# Minibinder design against ribosomal protein uL30

The target is uL30, a protein of the large ribosomal subunit, from an unclassified Methanothrix. The site is a surface of helices and loops, addressed here by an 85-residue helical minibinder.

Target sequence: MFAVVRLRGEVNLRPEVKDTLAMLRIHRVNHCAVVGENHHYRGMIQKVKDYVAWGKIDDDTLAMLLEKRGRLSGNRRLTEQFLKENTPYRSFREFASAVNSGSASLTDYGIKPIFRLHPARGGLKTTKKTAGQGGDVGFREDLADLIKRMR

Starting binder: SFRRMLERLIKRGLRYLIRVRKLPPTKRSRELKKRAIKLLRRMMDMKASEDSYNYEEYEKASRELERLVKEIDEEIERQRREASQ

Predicted complex (target, then binder):
């Protein structure tokens, strides 16, 4: 799975960028989408690459997002009790592993694939440069570290 | 192979769990959901214990899944008939 964290909320976005952010459902800064690793999502991420931090999400980070920020369709909090009553998975870590491997889907269980995060503790360096250039946007192998500062 | 046979049962069980979850919550659909979850857990635990090679437990789970699938399909059809009245 890819995680896509919106870092820039500028007005006057090009229509293609605005539409792509809407299709990813990341309407606000600090919102995080979790999506599949297919060419469709890769193409969408490339269109918005100057506005997001993105990368592969590991099982532990996804489990943390589900536990801390997971929401059901009625905006109710996702709980371990819900998992135990509605899925064969007994914990957030077991469920996250199944989701990340493609054995399970968040939306099949009525779980929103969007997570509302806090602003990053310690702030950001700059949203005008990629991580490789000393900024915060673009592909990040250390995406888990950023997400943990935003929990 | 035994692993692949068990994976096919688990996939089938997962599909039927999702189908029953889409039904309106009735006493019957809740019962079928609970049975699906319990059976899936048993099959997943069996897969995690690869060294067991317990074909008797596999056959038992397979028969239980066949019954469960039939009962879920019957409940889906029953609710469709009620919705069309």
């Amino acid at each position: 799975m890819f995680a896509v964290v919106r870092l820039r909320g500028e007005v006057n976005l090009r229509p293609e960028v605005k539409d792509t952010l809407a299709m990813l459902r990341i309407h606000r800064v600090n919102h995080c989408a979790v999506v599949g690793e297919n060419h469709h999502y890769r193409g969408m991420i490339q269109k918005v690459k100057d506005y997001v931090a993105w990368g592969k999400i590991d099982d532990d980070t996804l489990a943390m997002l589900l536990e801390k920020r997971g929401r059901l369709s009625g905006n109710r909090r996702l709980t371990e009790q819900f998992l135990k009553e509605n899925t064969p998975y007994r914990s957030f870590r077991e469920f996250a592993s199944a989701v990340n491997s493609g054995s399970a889907s968040l939306t099949d269980y009525g779980i929103k694939p969007i997570f509302r995060l806090h602003p990053a503790r310690g702030g950001l360096k700059t949203t005008k440069k990629t991580a490789g250039q000393g900024g915060d946007v673009g592909f990040r192998e250390d995406l888990a570290d950023l997400i943990k500062r935003m929990r | 192979s035994f692993r692949r046979m068990l994976e096919r049962l688990i996939k089938r069980g997962l599909r039927y769990l999702i189908r029953v979850r889409k039904l309106p919550p009735t006493k019957r659909s809740r019962e079928l959901k609970k049975r699906a979850i319990k059976l899936l857990r048993r099959m997943m635990d069996m897969k995690a214990s690869e060294d067991s090679y317990n074909y008797e437990e596999y056959e038992k789970a397979s028969r239980e899944l066949e019954r469960l699938v039939k009962e879920i399909d019957e409940e889906i059809e029953r609710q469709r008939r009620e919705a069309s009245q």

All structures and binding changes below are computed, and none is confirmed by measurement.

The target presents helical K84, E85 and N86, a loop running through T87, P88, Y89 and R90, and nearby S103, D108 and Y109. The starting binder meets them with L14, I18 and R21 on helix 1, and K33, I37, L40, R41, M44 and D45 on helix 2. Throughout, residues numbered below 60 are the binder's and those above 80 are the target's. Each candidate is built on the current lead, initially the starting binder, and compared with it.

## 1. L17->N and N54->D

Following L17->N and N54->D, the binder is predicted to bind much more weakly. On helix 1, leucine and asparagine both only graze target N86, P88 and Y109, and loop position 54 makes no lasting contact. Binder R21 gains packing on N86, while I18 loses Y109. These small shifts leave the size of the drop unexplained.

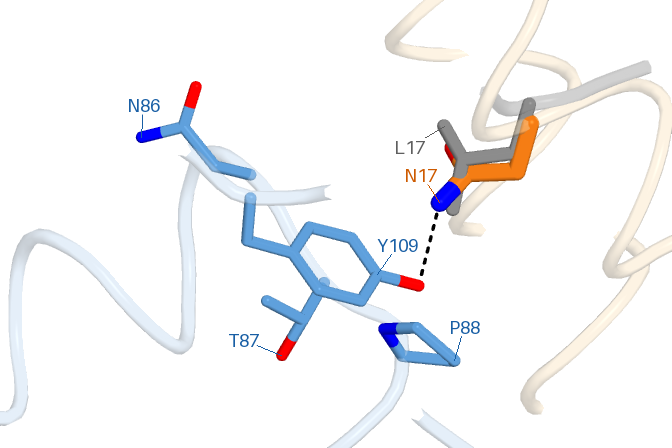
L17->N near target N86, T87, P88 and Y109, with the old side chain gray, the new one orange and target residues blue. Each close-up shows one of several predicted models, with close polar atoms joined by dashes; a bond that most other predictions lack is treated as absent in the text.

## 2. L14->Q and L17->M

The L14->Q, L17->M variant shows a loss in computed affinity. Q14 trades leucine's packing on target P88 for a hydrogen bond to Y89, while M17 settles against P88 and Y109. The proline ring may be better served by a nonpolar residue at 14.

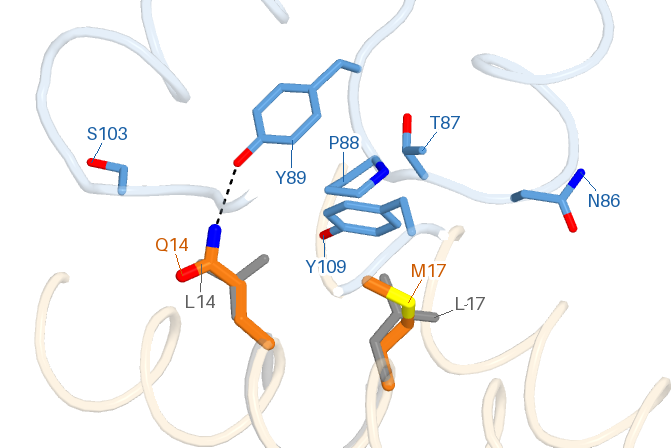
L14->Q and L17->M beside target P88, Y89 and Y109.

## 3. K33->R and I37->M

Under K33->R and I37->M, interaction is predicted to be disfavoured. R33 lacks lysine's hydrogen bond to target N86. M37 keeps N86 and T87 and adds E85, but binder R41 gives up its K84 and T87 backbone bonds and P88 packing, pairing with target E94. That salt bridge seems a poor exchange.

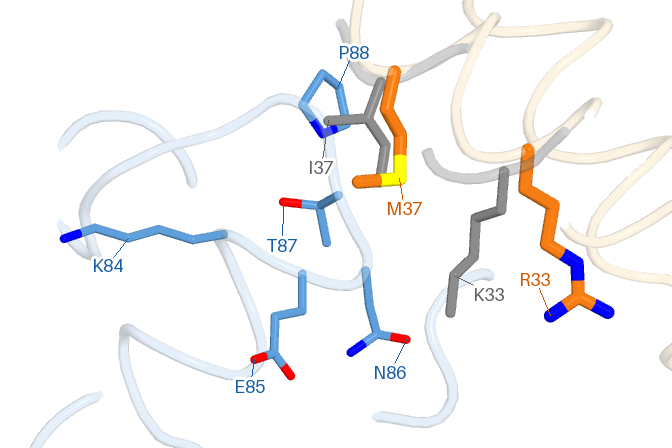
K33->R and I37->M near target E85, N86 and T87.

## 4. R21->Q and K33->I

For R21->Q with K33->I, the modelled verdict is an impaired binder. Q21 still packs on target Y109 but loses the bond to its backbone, bonding to the N86 backbone instead. Isoleucine cannot replace lysine's hydrogen bond to N86 and only brushes E85. Binder R41 also loses its T87 and P88 backbone bonds.

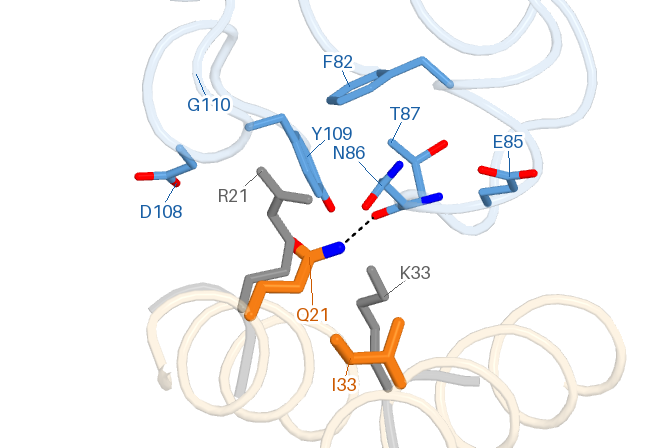
R21->Q and K33->I near target E85, N86 and Y109.

## 5. L14->V and I18->V

The short prediction for L14->V and I18->V is worse binding. V14 no longer packs on target P88, and V18 keeps D108 but loses Y109. Both remain nonpolar, so reduced reach is a plausible cause.

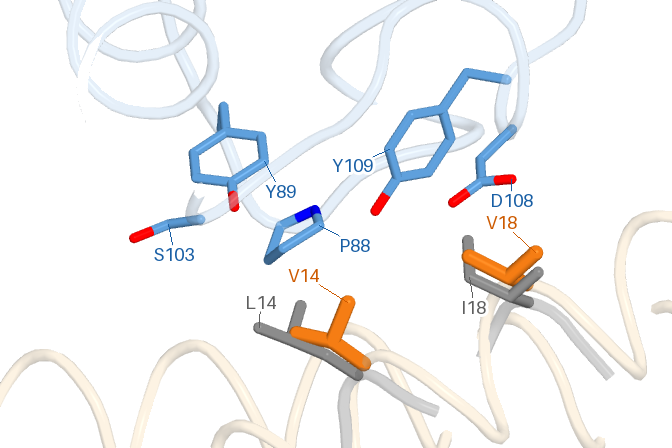
L14->V and I18->V beside target P88, D108 and Y109.

## 6. I18->Y and I37->Q

With I18->Y and I37->Q, expected binding is far weaker, and no reliable complex emerges. In the current lead, I18 rests on target D108 and Y109, and I37 on N86 and T87. Added bulk at 18 or polarity at 37 could disrupt that fit.

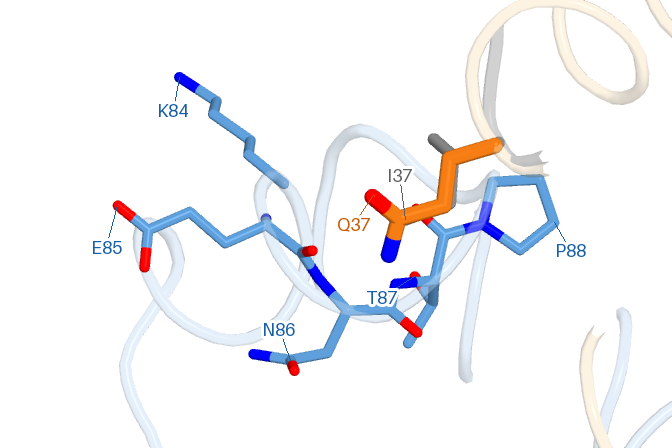
I37->Q laid onto the earlier design's pose, near target N86 and T87.

## 7. I18->F and I37->V

The I18->F, I37->V variant shows a large loss in predicted affinity. Its placement is uncertain, so the new contacts are unknown. Both substitutions are hydrophobic, which suggests that shape also matters against target D108, Y109, N86 and T87.

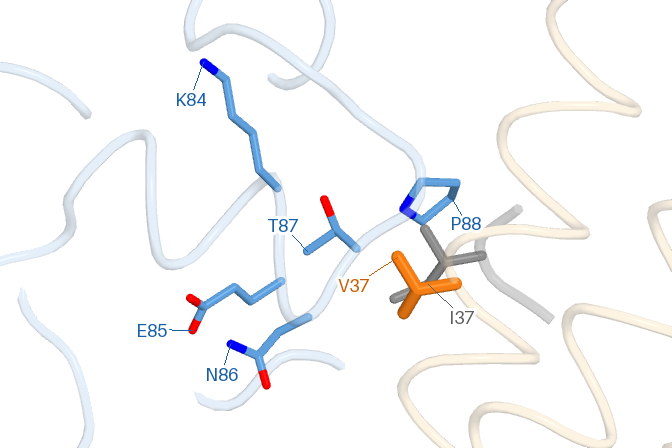
I37->V near target N86, T87 and P88.

## 8. I37->T and L40->Q

Under I37->T and L40->Q, modelled interaction is strongly disfavoured, with no dependable binding mode. Polar groups replace the helix 2 hydrocarbon that covers target N86, T87 and P88. Burying them without hydrogen-bond partners would probably be costly.

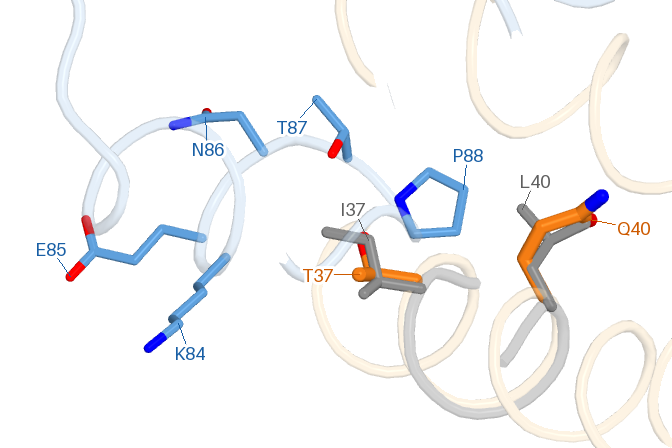
I37->T and L40->Q laid onto the earlier design's pose, near target N86, T87 and P88.

## 9. R21->A and M44->I

R21->A with M44->I is predicted to give an impaired binder. Alanine drops arginine's contacts with target N86 and Y109, while I44 preserves methionine's packing on P88 and Y89. Binder R41 again exchanges its K84 and T87 bonds and P88 packing for target E94, so the loss may extend beyond the substituted sites.

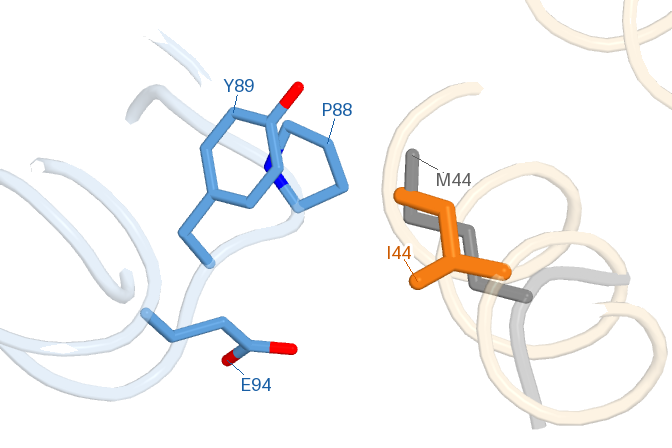
M44->I beside target P88, Y89 and E94.

## 10. L17->E and D45->E

In short, L17->E and D45->E give much worse computed binding. E17 hydrogen-bonds to target Y109, and E45 keeps aspartate's salt bridge to R90 while adding packing. However, binder R21 and K33 lose their original hydrogen bonds, R21 turning to the N86 backbone. A charge at 17 may unsettle this neighbourhood.

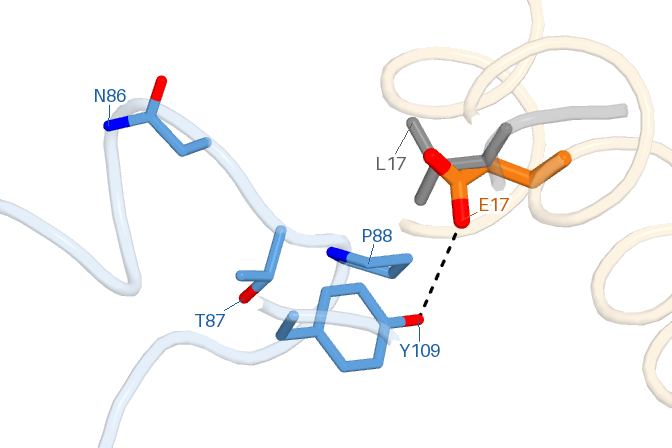
L17->E near target N86, P88 and Y109.

## 11. I18->G and R41->Y

Following I18->G and R41->Y, the binder is expected to bind far more weakly and cannot be placed with confidence. Glycine removes the side chain covering target D108 and Y109 and tends to destabilise helices. Tyrosine is unlikely to reproduce arginine's bonds to the K84, T87 and P88 backbone.

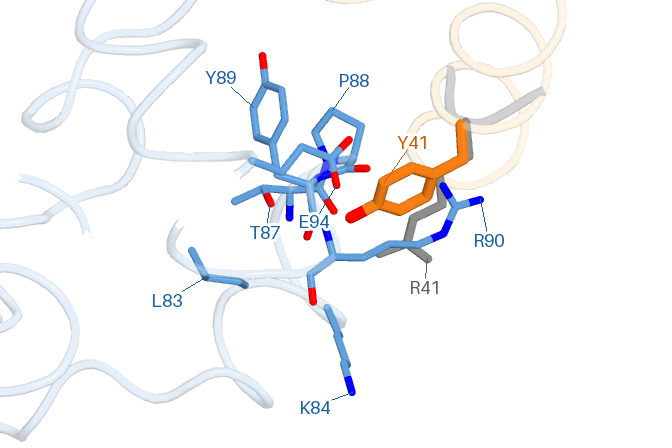
R41->Y laid onto the earlier design's pose, near target K84, T87, P88 and R90.

## 12. L14->A and I18->A

The L14->A, I18->A variant shows a steep loss in modelled affinity, and its docking is unresolved. Methyl groups probably cannot reach target P88, D108 and Y109 as the originals do. This extends the trend seen with valine in candidate 5.

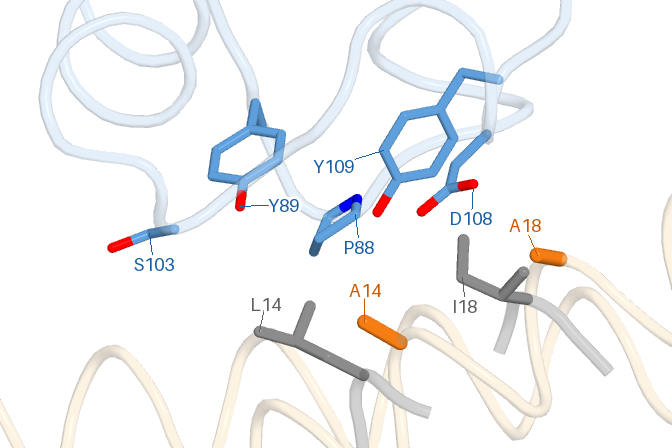
L14->A and I18->A near target P88, D108 and Y109.

## 13. I37->Y and M44->Y

Under I37->Y and M44->Y, interaction is predicted to be heavily disfavoured, leaving no credible arrangement. The original residues lie against the target stretch from N86 to Y89. Rigid aromatic rings may hold helix 2 too far from it.

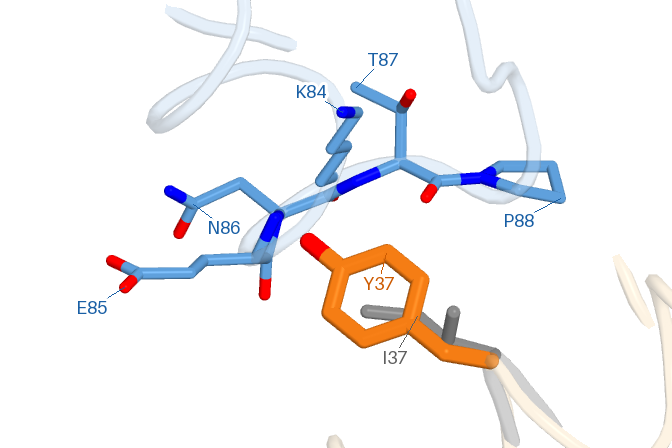
I37->Y laid onto the earlier design's pose, near target N86, T87 and P88.

## 14. L17->Y and R41->K

For L17->Y with R41->K, the computed verdict is a severely impaired binder with no settled position. Tyrosine adds bulk near target P88 and Y109. Lysine keeps the charge at 41 but lacks the broad guanidinium group that can bridge backbone carbonyls. Either could be responsible.

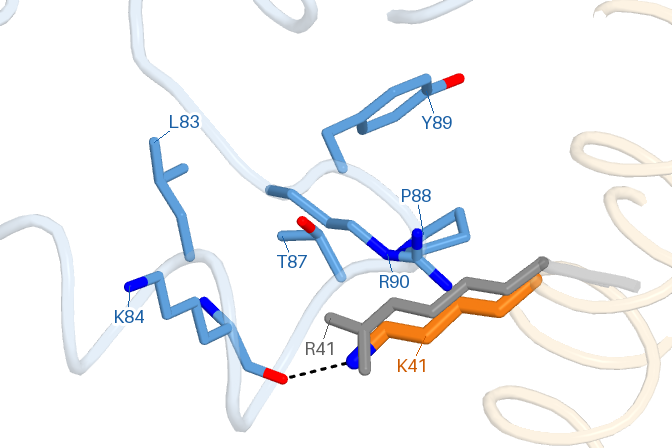
R41->K near target K84, T87, P88 and R90.

## 15. R21->K and I37->V

The brief forecast for R21->K and I37->V is much worse binding. K21 packs on target Y109 without arginine's hydrogen bonds, and binder R41 loses its hold on P88. V37 still covers N86 and T87, which hints that I18->F contributes to the uncertain placement of candidate 7.

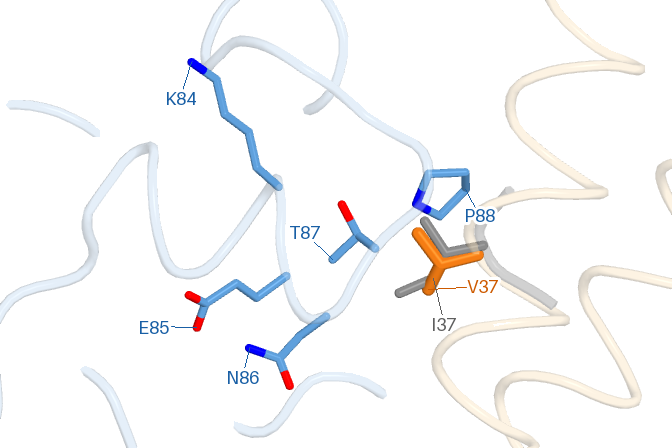
I37->V beside target N86, T87 and P88.

## 16. R21->N and Y58->L

Following R21->N and Y58->L, the binder is predicted to bind more strongly. N21 leaves target Y109 and hydrogen-bonds to the N86 backbone. Binder L17 now packs on T87, while R41 loses its bond there. Position 58, on helix 3, has no persistent target contact either way.

The short amide may let helix 1 sit more snugly. Q21 makes the same backbone bond in candidate 4, so that bond alone is no explanation, and Y58->L may contribute indirectly. Both substitutions are carried forward in the current lead.

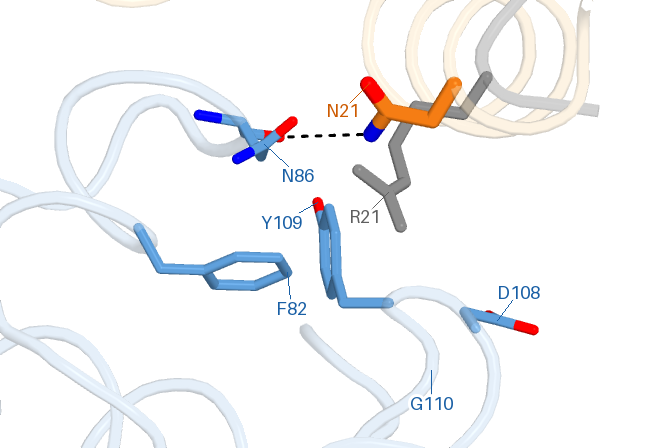
R21->N near target N86, D108 and Y109.

## 17. L17->Q and I37->A

The L17->Q, I37->A variant shows a large loss in expected affinity, with no trustworthy complex. In the current lead, both L17 and I37 pack on target T87, and I37 also covers N86. Making one polar and truncating the other probably strips that shared cover.

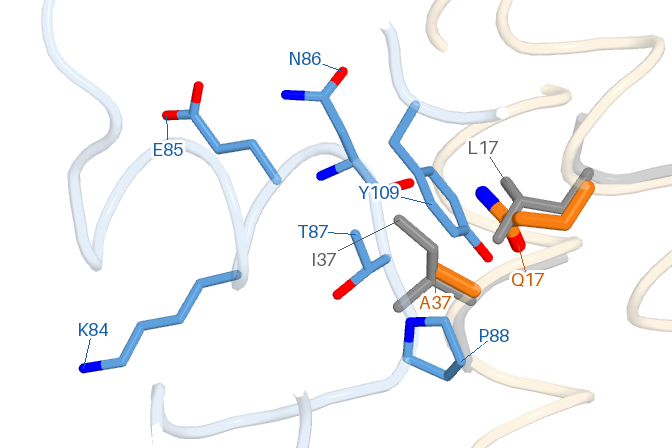
L17->Q and I37->A laid onto the earlier design's pose, near target N86 and T87.

## 18. Y53->K and E56->K

Under Y53->K and E56->K, interaction is predicted to be favoured. Neither loop position 53 nor helix 3 position 56 holds a target contact before or after, so contacts do not explain the gain. Added positive charge or an effect on the binder's fold might. Both substitutions join the current lead.

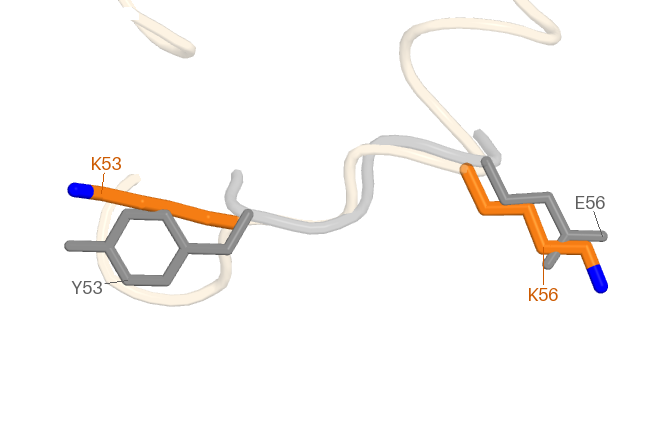
Y53->K and E56->K, with no target residue close enough to be drawn.

## The best design

Candidate 18 is the best overall, carrying R21->N, Y53->K, E56->K and Y58->L. It is predicted to bind far better than the starting binder, with a confidently modelled interface.

Final binder: SFRRMLERLIKRGLRYLIRVNKLPPTKRSRELKKRAIKLLRRMMDMKASEDSKNYKELEKASRELERLVKEIDEEIERQRREASQ

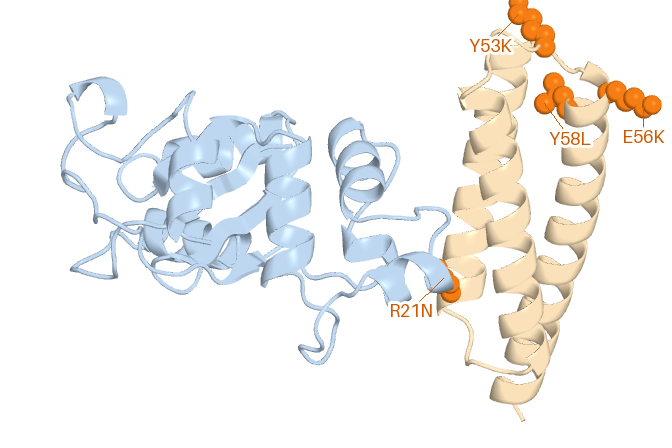
The final complex, with the target pale blue, the binder pale orange and side chains that differ from the start as orange spheres.

## What the target wants

The predictions favour medium-sized aliphatic side chains at the centre of the interface. Binder L14, L40 and M44 surround target P88, with M44 also on Y89. L17 and I37 cover T87, I37 also meets N86, and I18 rests on D108.

Around this core, they favour N21 bonding to the target's N86 backbone, K33 bonding to N86, R41 bonding to the K84 and P88 backbone, and D45 pairing with R90. R41 appears worth keeping despite the like charge of nearby R90. Away from the interface, the lysine pair at 53 and 56 is favoured, and L58 accompanies N21.

The modelled losses argue against shrinking the core residues, making them polar or replacing them with aromatics. Even conservative exchanges appear in poorer candidates. Because substitutions are always paired, these preferences are inferences rather than isolated effects.